How does a helical binder grip a surface where greasy side chains lie among charges, polar groups and exposed backbone? Each polar group it covers gives up water and needs a partner in return. That is the problem posed by this site on a Fiersviridae coat protein.

The target sequence: MPTMANITVKKNDGTTDQIWTAVQASGGDKSPAIWRNLSVGPAASFQPEMKMTSRPNGDGSVRRIEGSIDWKQYALGTDGINRKVNVGIVKFDVVVPQGMTSTDLNEFASQSSNLFGSALLKQCIKDGFAPQ

The starting design, an 82-residue minibinder: SDEEKEEEIEEEMASYADTLRVGLRAYQQAKKDPKQHKQYKKIILEKLAEMEAFAKKHAGNAFVRRLRRKNTRRVKRVFAQN

The two are predicted to dock like this:
């Protein structure tokens, strides 16, 4: 089982670090791990957050990892109160067969993750379109 | 309404306090990682300044004044331990 840790990523510029801080470790199946980016947004309720849970399916043939990232956009009102105006959402659901070979499992985990970080998929998200 | 606005103000102030709580915990946990320790100190100082500015705008609210004092003192004490 992996140990809960902070996750450092690059900003859009590709060079500047930002930390997604480990707020809560998973307490076991169905108990979420939670990260929050403390550098973004005015306060905790507005900060980007990632949640991740894991559980077996009914017969134990697979494990599922389910998670989400939300990214809130805020505007400061004339009354000095920040209010949410948009939310970007990522949802992910990973099905891991328990009989998968180590070779296939390693490539499945690695290439799936690398695809979501690719320049093409990042541009698709920015534009809001599948590639044409 | 005025009551809804006061609740929103208190919620945002509580959110600053939570940010500082989580940041300070991460700062203390990172004592043996000089790079992350420095990064968290910077984050905490920036969020403290943002909380102070928010609290100044809403200084009429007693919850805001209390949380400002409590969290400013807490940050100072944790930084003094390093």
């Amino acid at each position: 089982m992996p140990t809960m840790a902070n996750i450092t990523v690059k900003k859009n510029d590709g060079t500047t670090d930002q930390i997604w801080t480990a707020v809560q470790a998973s307490g076991g199946d169905k108990s979420p791990a939670i990260w929050r980016n403390l550098s973004v947004g005015p306060a905790a309720s507005f900060q980007p957050e990632m949640k991740m849970t894991s559980r077996p399916n009914g017969d134990g043939s697979v494990r599922r990892i389910e998670g989400s990232i939300d990214w809130k956009q805020y505007a400061l009102g004339t009354d000095g109160i920040n209010r949410k105006v948009n939310v970007g959402i990522v949802k992910f659901d990973v099905v891991v067969p328990q009989g998968m070979t180590s070779t296939d499992l390693n490539e499945f985990a690695s290439q799936s993750s690398n695809l979501f970080g690719s320049a093409l998929l990042k541009q698709c998200i920015k534009d809001g379109f599948a590639p044409q | 309404s005025d009551e809804e606005k006061e609740e929103e103000i208190e919620e945002e102030m509580a959110s600053y306090a939570d940010t500082l709580r989580v940041g300070l915990r991460a700062y203390q946990q990172a004592k043996k990682d000089p790079k992350q320790h420095k990064q968290y100190k910077k984050i905490i100082l920036e969020k403290l300044a943002e909380m102070e500015a928010f609290a100044k705008k809403h200084a009429g609210n007693a919850f805001v004044r209390r949380l400002r004092r409590k969290n400013t003192r807490r940050v100072k004490r944790v930084f003094a331990q390093n």

The binder's first two helices lie across the site. Every structure here is a computer prediction, and every outcome is calculated from its interface rather than measured. We compare each mutant with the baseline, the best design so far.

## Mutant 1

T19S leaves predicted affinity essentially unchanged. On the binder's first helix, threonine hydrogen-bonds to the target's Q47 and A44 backbone, and serine keeps both bonds. The hydroxyl seems to matter more than the methyl. We keep threonine.

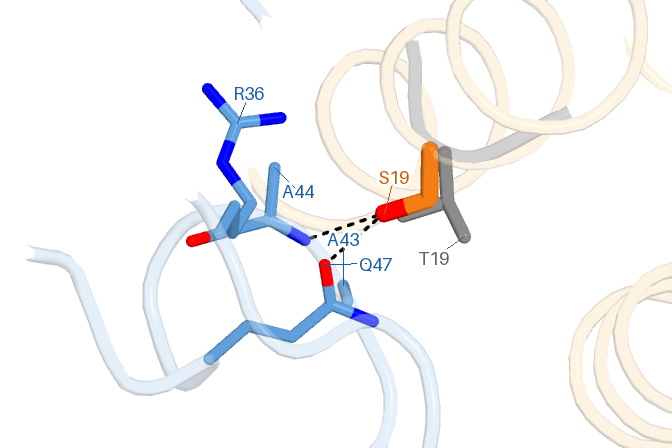
T19S near target R36, A43, A44 and Q47, with the old side chain gray, the new one orange and the target's residues blue. In every panel, a dashed line is a polar contact in that particular model; only those that persist from model to model count as bonds in the text.

## Mutant 2

K32G + Q36E comes out level in the prediction. Binder position 32, in a loop, has no steady target contact either way. On the second helix, glutamate preserves glutamine's hydrogen bond to target N6, plausibly because both can accept one. Neither mutation is kept.

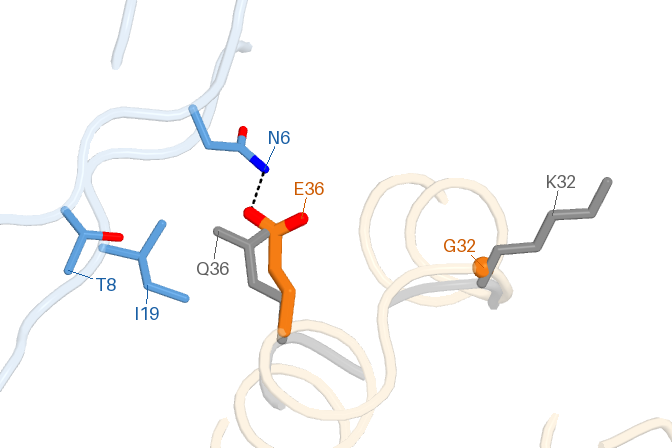
Q36E and K32G, with target N6, T8 and I19.

## Mutant 3

With E12Q + L48F, predicted affinity rises. Like the glutamate before it, the binder's Q12 rests against target F46 and N82 and bonds to the N82 backbone, though a second bond to N82 drops out. Position 48, on the second helix, has no steady target contact before or after.

These contacts don't explain the gain. A neutral amide may be cheaper to bury beside F46, but neither mutation is tested alone. Both enter the baseline.

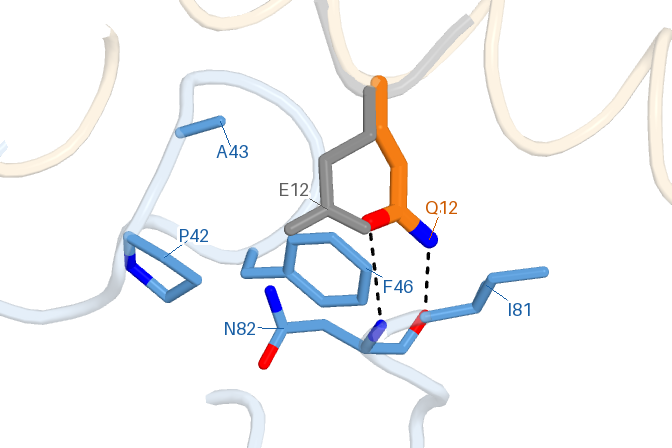
E12Q near target F46, I81 and N82.

## Mutant 4

E8D comes out behind in the prediction. The first-helix glutamate lies against target I81 and forms a salt bridge with R83. Aspartate keeps only the I81 contact, and the bridge from binder K5 to target D79 also goes. The charge is the same, so the shorter reach is the likely trouble. E8 stays.

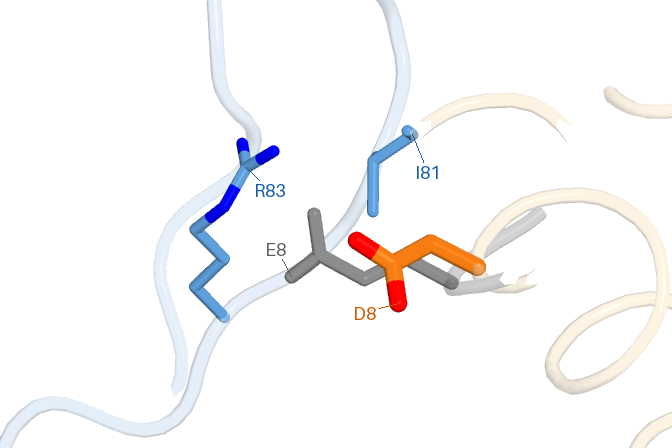
E8D with target I81 and R83.

## Mutant 5

For D18E + K57M, predicted affinity holds steady. Either acid at binder position 18 pairs with target R36 and touches A44. On the second helix, methionine settles against target G80, which lysine only grazed, while binder H58 loses its packing there. That may be an even trade, and the baseline stands.

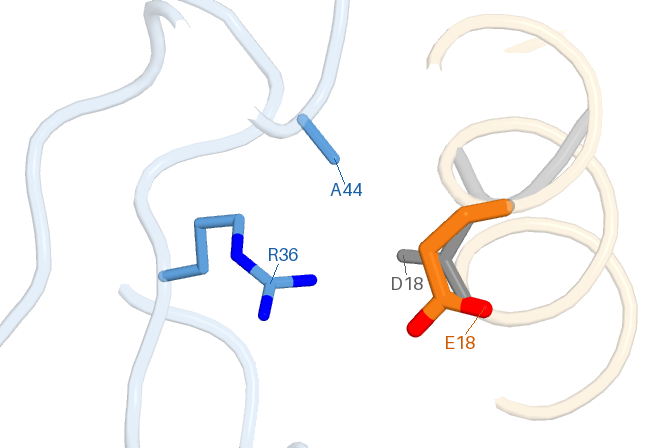
D18E with target R36 and A44.

## Mutant 6

Y40R sends predicted affinity sharply down. The binder's tyrosine, on the second helix, lays its ring on target I19 and T21 and hydrogen-bonds to N6 and T21. With arginine, the complex cannot be modelled reliably. A flexible, charged chain is probably a poor substitute on this partly greasy patch, so tyrosine remains.

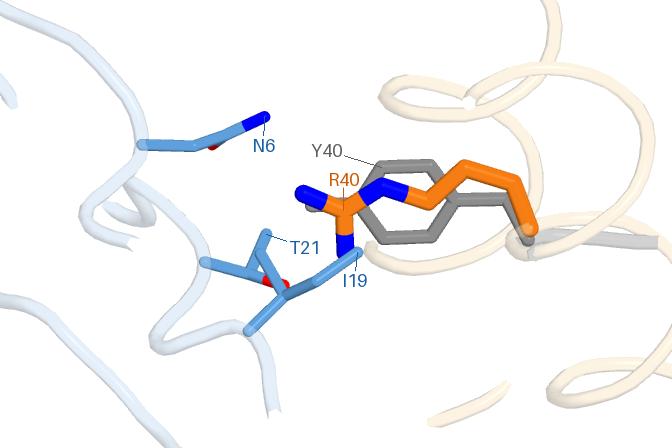
Y40R laid onto the baseline's pose, with target N6, I19 and T21.

## Mutant 7

Y40L finishes far behind in the prediction. Leucine still touches target I19, but loses the T21 packing and both hydrogen bonds. Farther along the helix, binder H58 lets go of target G80. Hydrophobicity alone appears insufficient here, and we discard the mutant.

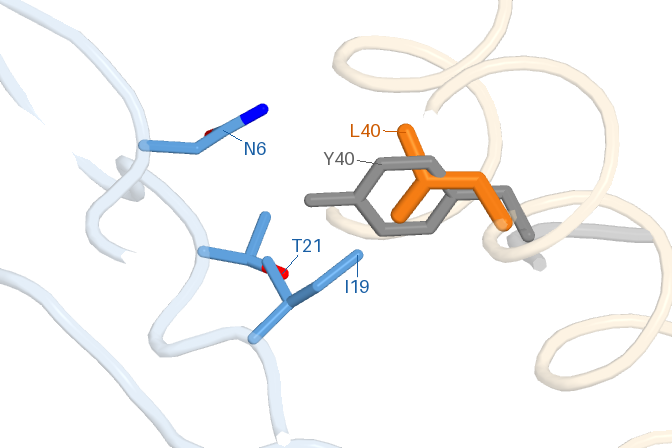
Y40L with target N6, I19 and T21.

## Mutant 8

A30S makes no appreciable difference to predicted affinity. Neither side chain at this first-helix position contacts the target steadily, which probably accounts for the tolerance. We stay with alanine.

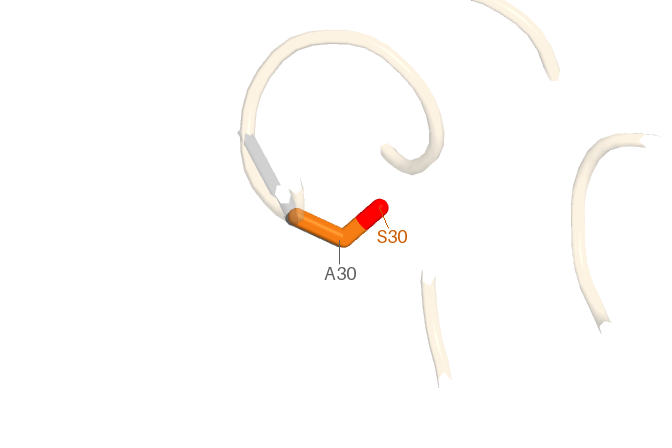
A30S, with no target residue close enough to be drawn.

## Mutant 9

With V22Q + K47L, predicted affinity falls steeply. The binder's V22 nestles against target V23 and L38. Glutamine trades that for a hydrogen bond to target R36, which loses its salt bridge with binder D18. On the second helix, K47 touches target S39 and bonds to the G41 backbone, whereas leucine only skims L38 and Q47.

Either mutation could be responsible, since one removes nonpolar packing and the other a hydrogen-bond donor. Neither is kept.

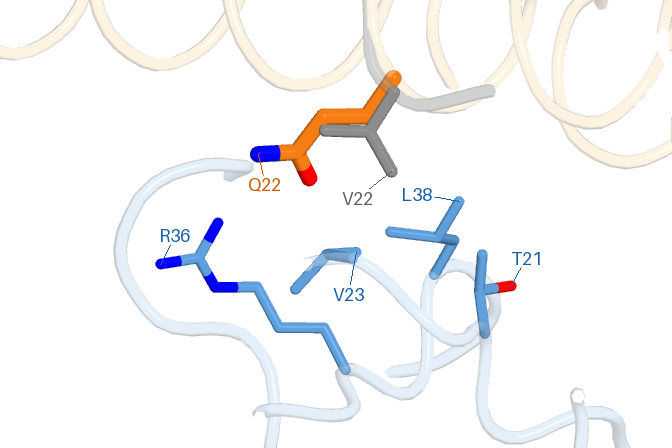
V22Q with target T21, V23, R36 and L38.

## Mutant 10

K5H + Y40T lands well behind in the prediction, with no dependable bound arrangement. Histidine replaces a first-helix lysine that pairs with target D79 and touches I81, while threonine is probably too short to cover target I19 and T21 as tyrosine does. We cannot divide the blame, and both are dropped.

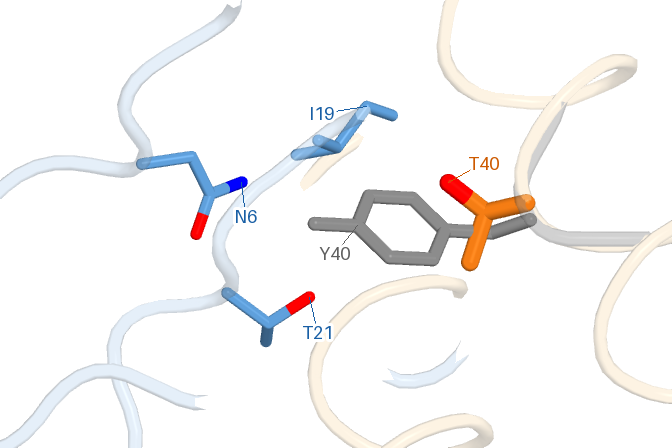
Y40T laid onto the baseline's pose, with target N6, I19 and T21.

## Mutant 11

Predicted affinity falls with D18A. Alanine cannot form the salt bridge to target R36 and hardly reaches A44, and binder S15 loses its backbone bond to A44 too. Since glutamate was tolerated in mutant 5, the negative charge seems more important than the length. D18 stays.

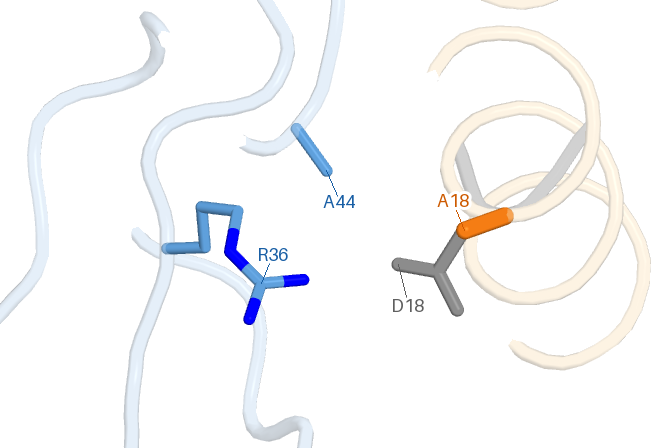
D18A with target R36 and A44.

## Mutant 12

Y40F trails the baseline in the prediction, though by less than leucine did. The ring still covers target I19 and T21, but without the hydroxyl the bonds to N6 and T21 vanish. Binder Q36 also loses its bond to N6. Ring and hydroxyl both appear to contribute, and we keep tyrosine.

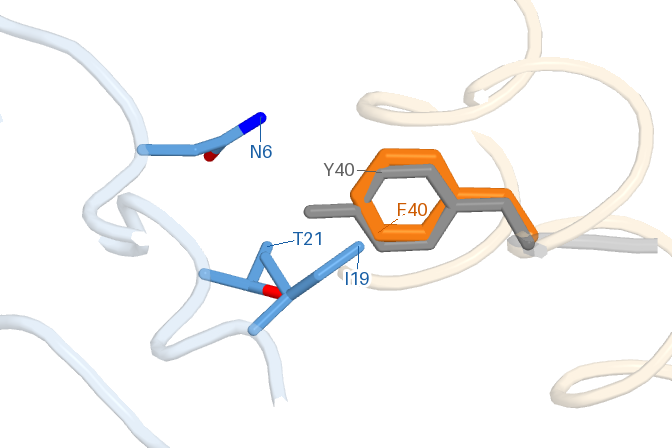
Y40F with target N6, I19 and T21.

## Mutant 13

A26N + I43E brings a large fall in predicted affinity, and no trustworthy complex emerges. In the baseline, the binder's A26 just brushes target T21, and its I43 brushes target L38 and S39. Such light contacts explain little. Crowding by asparagine or a charge beside L38 could be costly, but the two are not separated. Both are discarded.

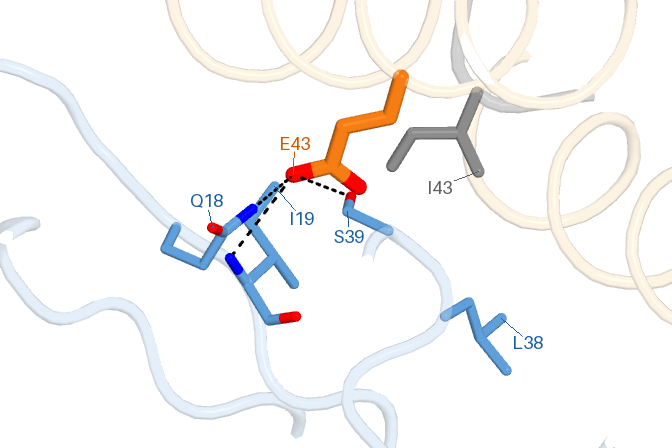
I43E with target Q18, I19, L38 and S39.

## Mutant 14

E8L + Y40A also comes out far behind in the prediction, with its placement on the target uncertain. Leucine cannot pair with target R83, and alanine has neither ring nor hydroxyl for target N6, I19 and T21. Both binder positions have already proved sensitive, so both may contribute. The baseline holds.

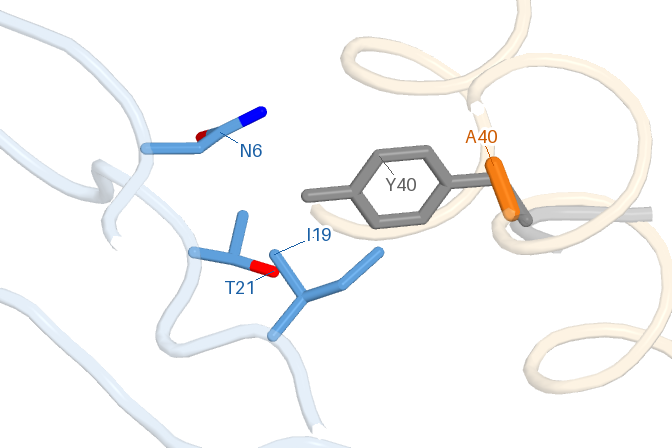
Y40A laid onto the baseline's pose, with target N6, I19 and T21.

## Mutant 15

Y16H comes out ahead in the prediction. Histidine, on the first helix, keeps tyrosine's packing on target P42 and A43 and adds a hydrogen bond to the P42 backbone. Binder E50 also gains contact with P42, while K47 loses its packing on target S39. The smaller ring probably places a donor within reach of the backbone carbonyl. Y16H joins the baseline.

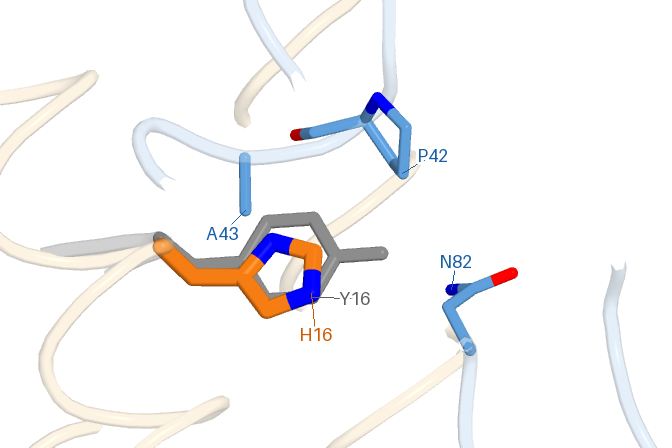
Y16H with target P42, A43 and N82.

## Mutant 16

With D18E + K47L, predicted affinity falls. Glutamate retains the bridge to target R36 but loses contact with A44. Leucine cannot make lysine's bonds to the target backbone at L38 and G41, and the bridge from binder E8 to target R83 disappears too. D18E was tolerated earlier, so suspicion leans toward K47L, though it is never tested alone. We keep neither.

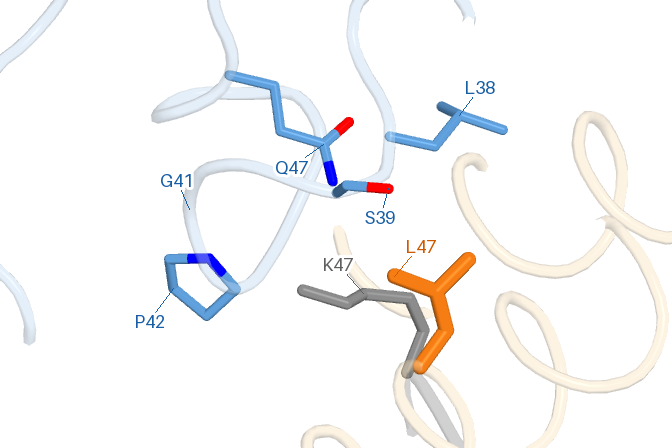
K47L with target L38, S39, G41, P42 and Q47.

## Mutant 17

T19N + E50D drops far behind in the prediction. Asparagine still bonds to target Q47, but gives up threonine's bond to the A44 backbone and presses against A43 and A44. On the second helix, aspartate touches target P42 as glutamate did. Serine kept that backbone bond without penalty, so its loss is a plausible cause, but E50D may share the blame. Neither is carried forward.

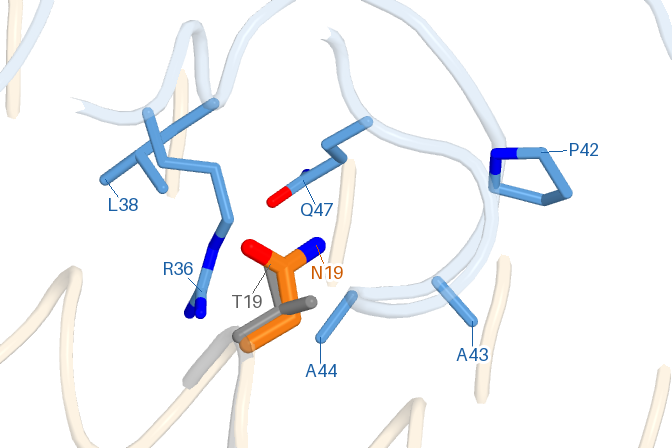
T19N with target R36, A43, A44 and Q47.

## What this target wants

The best design carries E12Q + L48F + Y16H. It comes out far ahead of the start in the prediction, with a confidently modelled interface.

Its sequence: SDEEKEEEIEEQMASHADTLRVGLRAYQQAKKDPKQHKQYKKIILEKFAEMEAFAKKHAGNAFVRRLRRKNTRRVKRVFAQN

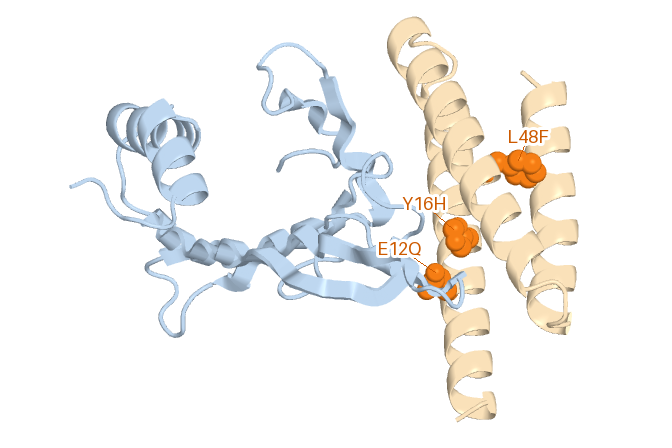
The final complex, with the target pale blue, the binder pale orange and side chains that differ from the start as orange spheres.

The predictions favor tyrosine at binder position 40, its ring on target I19 and T21 and its hydroxyl bonding to N6 and T21. They favor two acids: a long one at position 8 for target R83, and one of either length at 18 for R36.

Along the target's exposed backbone, they favor well-placed donors: histidine at binder position 16 for P42, a small hydroxyl at 19 for A44, and probably lysine at 47 for L38 and G41. Paired mutants give more tentative support to glutamine at 12, alongside F48, and to nonpolar side chains at 22 and 43 near target L38.

What to avoid, in these models, is replacing the binder's Y40, shortening E8, removing the charge at 18, or trading a bond to the target's backbone for mere packing.